Side-chain substitutions in a minibinder designed against holo-[acyl-carrier-protein] synthase

The target was holo-[acyl-carrier-protein] synthase from Streptomyces.

Target sequence: MTSGRPVGVGLDVLDRDELKRLVTRGWFLRYCYAPEEIEQARALQGVRRLEYLAGRFAAKEAVLKALGRGLLQGVAPRNIRVERAADGSPRVELRGEAARVASRRTVRVSITHKKTVVAAAALLVQPE

Starting binder sequence: SIKELKEAILELLKEIKEIIEELIEEEEEEEDEDNDDALEELEKLKEILKEFEEDLEEIGDDEDNEQELIDYFRFLVNVKQDVQNLKNQ

A model of the two together, with the target as the first chain:
């Protein structure tokens, strides 16, 4: 499955209700999410929209931790795009500063929800 | 107090705006025409912060707004770190 070795891991857990106000603000969305993620969120409403945005936020935080960066270390979360592959699995595209920091390494993520809690794990993989 | 928290947020926003203007001036002074992407990103950030400031101005001094203002403050701390890292590249 993997074509390289794991070299970093990140985990994030958050209560989606912490984001409830922030995800109504255009400035928050444009800072934290890729344009494609914002567009996809427009097709969702209510709890489904909040779960979508919170899951991606947790995934972005997990990816930043796997890269050895916190949210406060200069990689804007919109540069970490989380998308769904045809088989339903999440995939990560790194852009801008996130891509530069990752260099040749790739990132895999997993996202799970239970009630109001979302958890994400990210695995940083060094190619061989 | 709420008033003091709003003043702290506005001061931090002023600091961030100053860093952004320095970055824009540096990009505009370079002879390299490949700087259009960097200037576009800085202009997007200015638009984001303008909307942030407009929303901040509408938040009243009610104690019930304290958590929302704390969220705004934490957001700006993240933005300041991002722009400082851009400046240091």
């Amino acid at each position: 499955m993997t074509s390289g070795r794991p070299v970093g891991v990140g985990l994030d857990v958050l209560d989606r209700d912490e984001l409830k106000r922030l995800v109504t603000r255009g400035w928050f969305l444009r800072y934290c999410y890729a344009p494609e993620e914002i567009e996809q969120a427009r097709a969702l409403q209510g709890v489904r929209r909040l779960e979508y945005l919170a899951g991606r936020f947790a995934a972005k935080e997990a990816v930043l931790k796997a890269l050895g960066r916190g949210l406060l270390q200069g990689v804007a979360p919109r540069n970490i795009r989380v998308e769904r592959a045809a088989d339903g699995s999440p995939r990560v595209e790194l852009r801008g500063e996130a891509a530069r920091v990752a260099s040749r390494r790739t990132v895999r993520v997993s996202i799970t929800h239970k009630k109001t809690v979302v958890a994400a794990a990210a695995l940083l993989v060094q190619p061989e | 107090s709420i008033k003091e928290l709003k003043e702290a947020i506005l001061e931090l926003l002023k600091e961030i705006k100053e860093i952004i203007e320095e970055l824009i001036e540096e990009e505009e002074e370079e002879e390299d025409e490949d700087n259009d992407d960097a200037l576009e990103e800085l202009e997007k950030l200015k638009e984001i912060l303008k909307e942030f400031e407009e929303d901040l101005e509408e938040i009243g001094d009610d104690e019930d707004n304290e958590q929302e203002l704390i969220d705004y403050f934490r957001f700006l701390v993240n933005v300041k770190q991002d722009v400082q890292n851009l400046k240091n590249q």

Binding was never measured, and every structure and effect described here was computed.

The first mutant combined F52I and D82A, and its predicted affinity fell sharply from that of the starting design, the initial reference. Binder F52 had rested against target W27, and D82 against target G74. The mutant could not be placed reliably on the target, and either substitution may have been responsible.

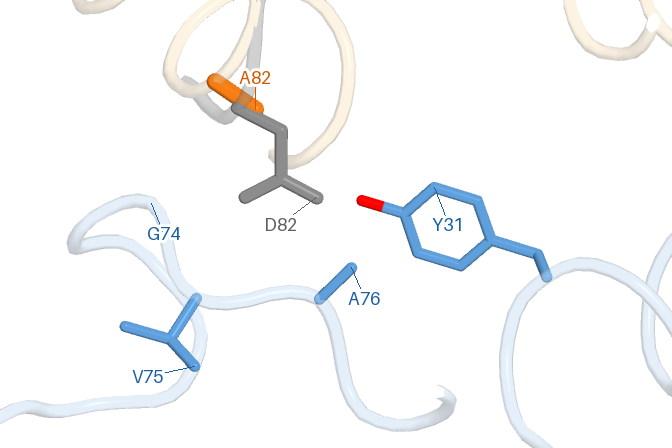
D82A near target Y31, G74, V75 and A76, overlaid on the earlier pose, with the old side chain gray, the new one orange and target residues blue. Throughout, dashed lines are the polar contacts of just the one model drawn; some don't hold up in repeat predictions, and the text doesn't count them.

E51Q was predicted to impair binding severely. In the binder's second helix, E51 had lain against target W27 and formed a salt bridge with R30. No dependable pose emerged, and since glutamine is similar in size but neutral, the missing charge was the likely cause.

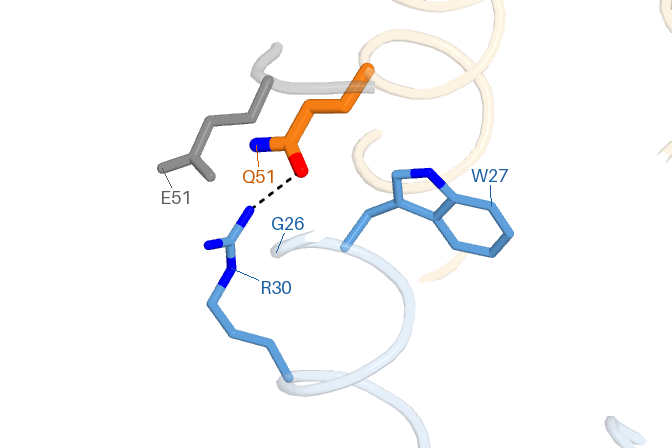
E51Q beside target G26, W27 and R30.

D55P was strongly disfavored by the calculation. The aspartate, a turn further along, had made a salt bridge with target R25 and a hydrogen bond to W27. Proline can make neither and tends to distort helices, which may explain why the binding mode became uncertain.

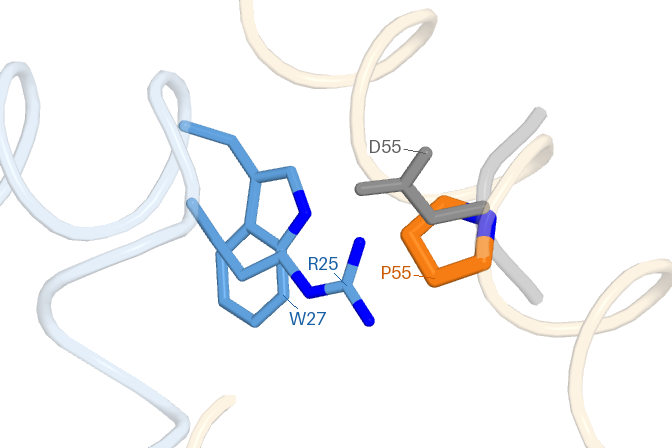
D55P near target R25 and W27, superimposed on the earlier pose.

The pair I48V and F75A came out far behind in the prediction. Binder I48 had contacted target W27 and R30, while F75, in the third helix, had covered W27 and Y31. Both substitutions removed hydrophobic bulk from this aromatic patch, plausibly together accounting for the lack of a convincing complex.

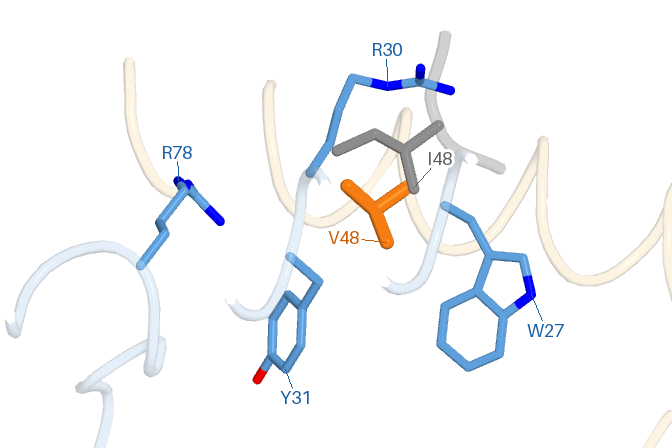
I48V among target W27, R30, Y31 and R78.

I48L with V77I was predicted to diminish binding. Leucine altered the branching of the side chain facing target W27 and R30, and isoleucine enlarged one that had only grazed target L72. These conservative substitutions left the pose unresolved, suggesting that shape mattered at one or both sites.

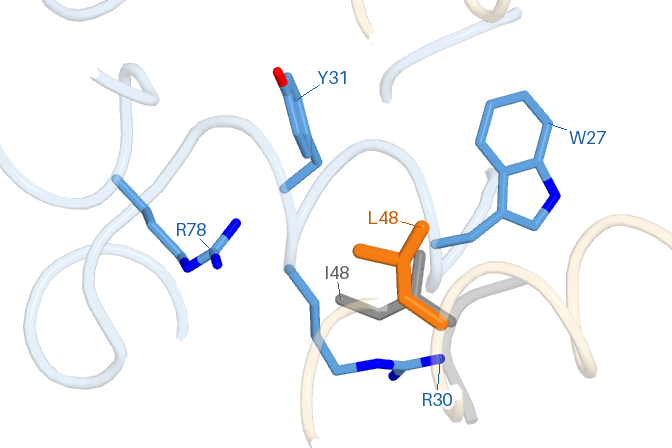
I48L with target W27, R30, Y31 and R78.

D82Q was predicted to improve binding and became the reference. The aspartate had simply lain against target G74, whereas the longer, neutral glutamine hydrogen-bonded to Y31, a possible source of the gain. Elsewhere, binder D55 settled against target W27, and D71 against L22.

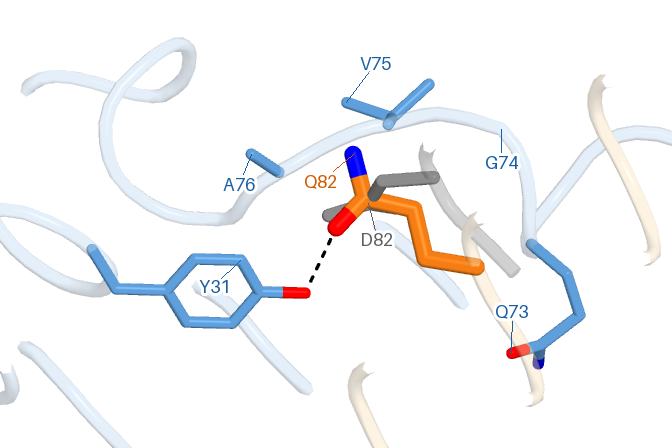
D82Q near target Y31 and residues Q73 to A76.

With I48Y, E51T and E68Y together, predicted affinity dropped steeply. Binder I48 had fitted against target W27, R30 and Y31, E51 had paired with R30, and E68 had touched R21. No credible pose was found. Crowding at position 48 or the removal of acids near target arginines could each have contributed.

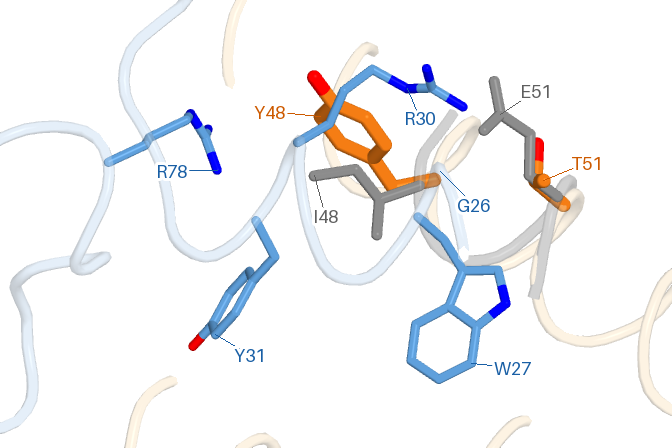
I48Y and E51T near target G26, W27, R30, Y31 and R78, laid over the earlier pose.

E51P was predicted to weaken binding greatly, with no well-defined complex. Like glutamine, proline gave up the salt bridge to target R30, and it probably also strained the helix that faced W27.

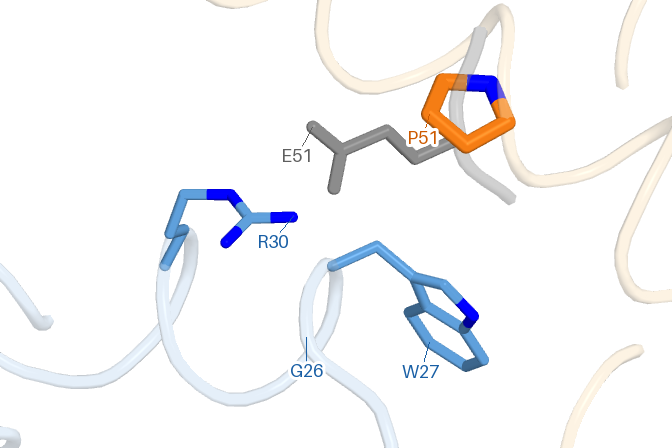
E51P near target G26, W27 and R30, overlaid on the earlier pose.

K80R with Q81A was favored by the calculation, and both were carried forward. Neither lysine nor arginine at position 80 engaged the target consistently. Binder Q81 had leaned on target Q73, whereas alanine met L72, a suitable partner for a methyl group. Binder N85 exchanged its hydrogen bond to the Q73 backbone for bonds to target R69 and E97 and contact with G74, while D55 lost its packing on W27. The benefit could not be assigned to either substitution alone.

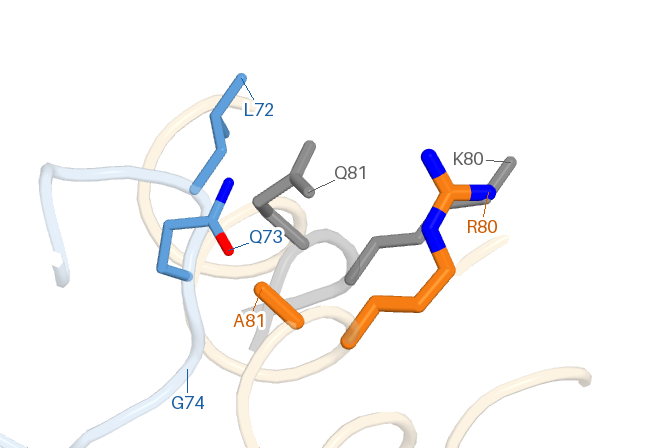
Q81A and K80R with target L72, Q73 and G74.

Q82I was predicted to impair binding markedly. The glutamine had packed against target Y31 and G74 and hydrogen-bonded to Y31. The mutant had no trustworthy pose, perhaps because a branched, nonpolar side chain fitted poorly beside the target loop.

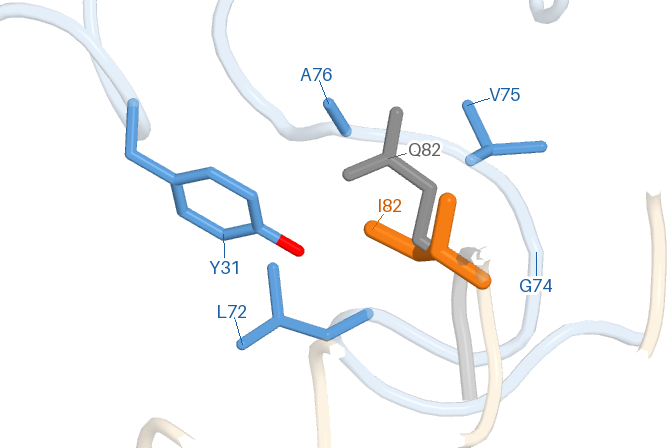
Q82I near target Y31, L72, G74, V75 and A76.

The mutant carrying D55Y and V79F fell far behind in the prediction and could not be positioned with confidence. Tyrosine removed the carboxylate that had engaged target R25 and W27, and phenylalanine added bulk where valine had met target Y31. The result echoed D55P, although this mutant could not separate the two effects.

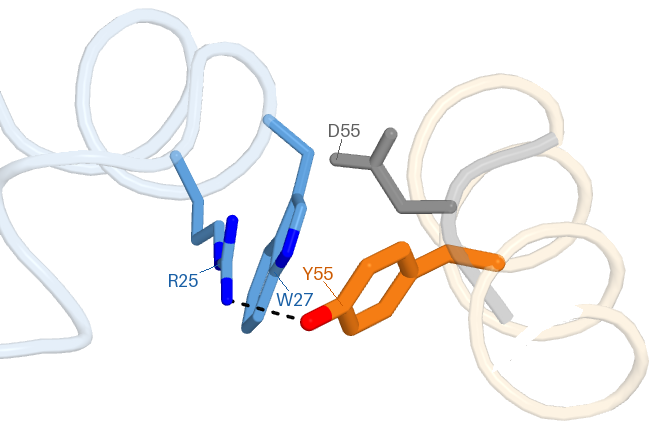
D55Y beside target R25 and W27.

K44I raised predicted affinity and was retained. The lysine, in the second helix, had placed a positive charge near target R78. Isoleucine only brushed R30 and R78, so relief of repulsion seemed the likelier explanation than new packing. Binder E47 gained a salt bridge to target R30 and D55 again packed against W27, although F75 lost contact with F28 and N85 its bond to R69.

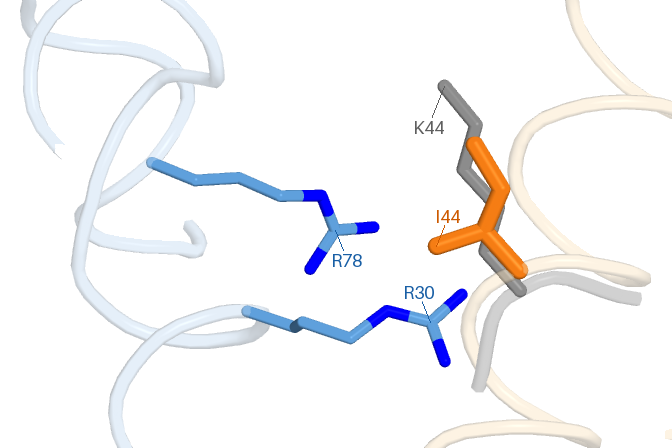
K44I near target R30 and R78.

Y72R left predicted affinity essentially unchanged and was not adopted. Arginine preserved the tyrosine's contact with target W27 but brought a like charge near R25, which lost its salt bridge to binder E68. Added packing of I44 against target R78 may have compensated.

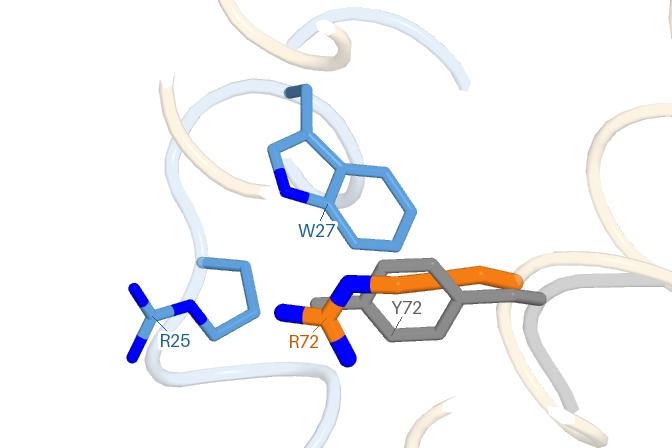
Y72R beside target R25 and W27.

D55R with Q89K was heavily disfavored by the calculation. Arginine replaced the salt bridge to target R25 with a like-charge contact and gave up the interactions with W27. In the binder's terminal loop, lysine turned a hydrogen bond with target E97 into a salt bridge, but lay near R100. Binder F75 gained contacts with target F28 and C32, and V77 with L72, yet repulsion apparently outweighed these gains. Every mutant lacking D55 had now fared much worse in the prediction.

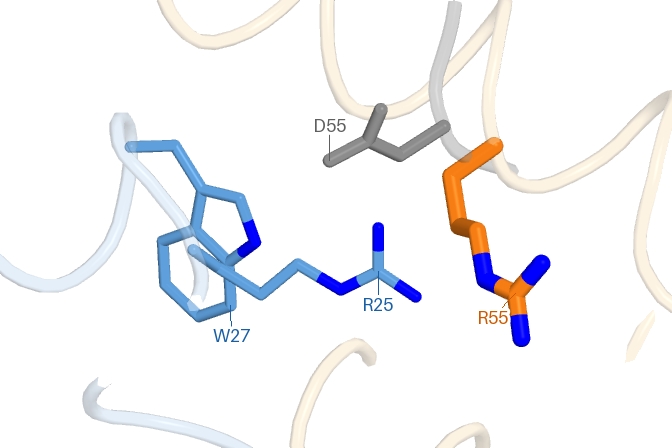
D55R with target R25 and W27.

Q67E, N78A and V79F together were predicted to boost binding, giving a new reference. Binder position 67, previously without a stable contact, now just reached target R21. N78 had skimmed target Y31 and Q73, whereas alanine nestled against Y31 and L72, and F79 extended the valine's Y31 contact to W27. Binder Y72 gained a hydrogen bond to W27 as D55 lost its own, and I44 and F75 added contacts with target R78 and F28, respectively. Binder L45 lost its packing, and Q82 its hydrogen bond, with Y31. Better hydrophobic fit may have driven the gain, though no substitution was isolated. V79F was evidently tolerable here, pointing to D55Y in the earlier pair.

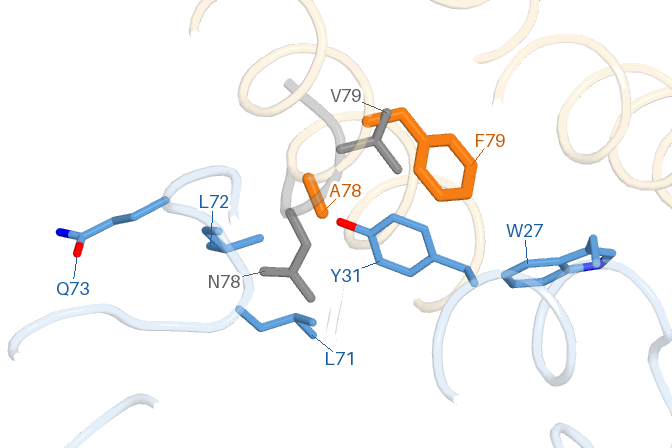
N78A and V79F among target W27, Y31, L71, L72 and Q73.

V77L made no appreciable difference in the prediction, and valine was kept. Valine had packed against target L72, while the larger leucine touched it only lightly, so the extra bulk seemed to offer nothing.

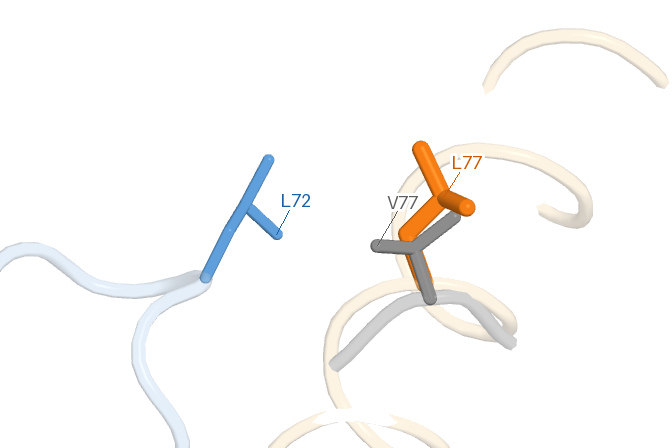
V77L next to target L72.

Q84I was predicted to diminish binding and was discarded. Neither side chain maintained contact with the target. Neighboring N85 traded its hydrogen bond to the target Q73 backbone for one to E97, but the contacts did not clearly explain the decline.

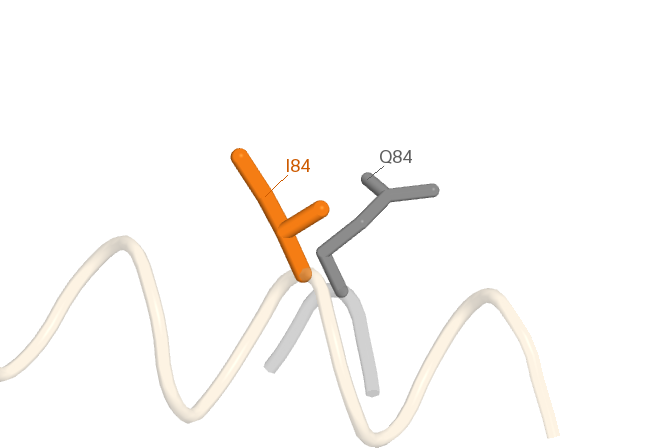
Q84I, with no target residue near enough to be drawn.

The best design therefore carried K44I, Q67E, N78A, V79F, K80R, Q81A and D82Q. It came out far ahead of the starting design in the prediction, with a confidently modelled interface.

Final binder sequence: SIKELKEAILELLKEIKEIIEELIEEEEEEEDEDNDDALEELEILKEILKEFEEDLEEIGDDEDNEEELIDYFRFLVAFRAQVQNLKNQ

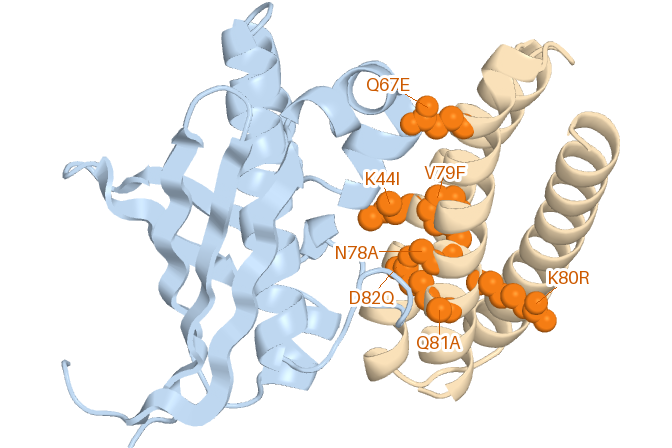
The final complex, with the target pale blue, the binder pale orange and side chains differing from the start as orange spheres.

Overall, the predictions favored a hydrophobic core against target W27 and Y31, supplied by binder I48, F52, Y72, F75 and F79, with acids around it: E47 and E51 facing target R30, and D55 and E68 facing R25. Along the target loop from L72 to G74, the favored design placed small nonpolar side chains at binder positions 77, 78 and 81, followed by the neutral polar Q82 and N85, while Q89 reached target E97. The calculations argued against replacing E51 or D55, introducing proline into the second helix, or putting isoleucine at 82 or 84, and, less directly, against altering I48 or shrinking F52 and F75. Positive charge near the target's arginines was generally best avoided, as at positions 44 and 55, although it was tolerated at 72.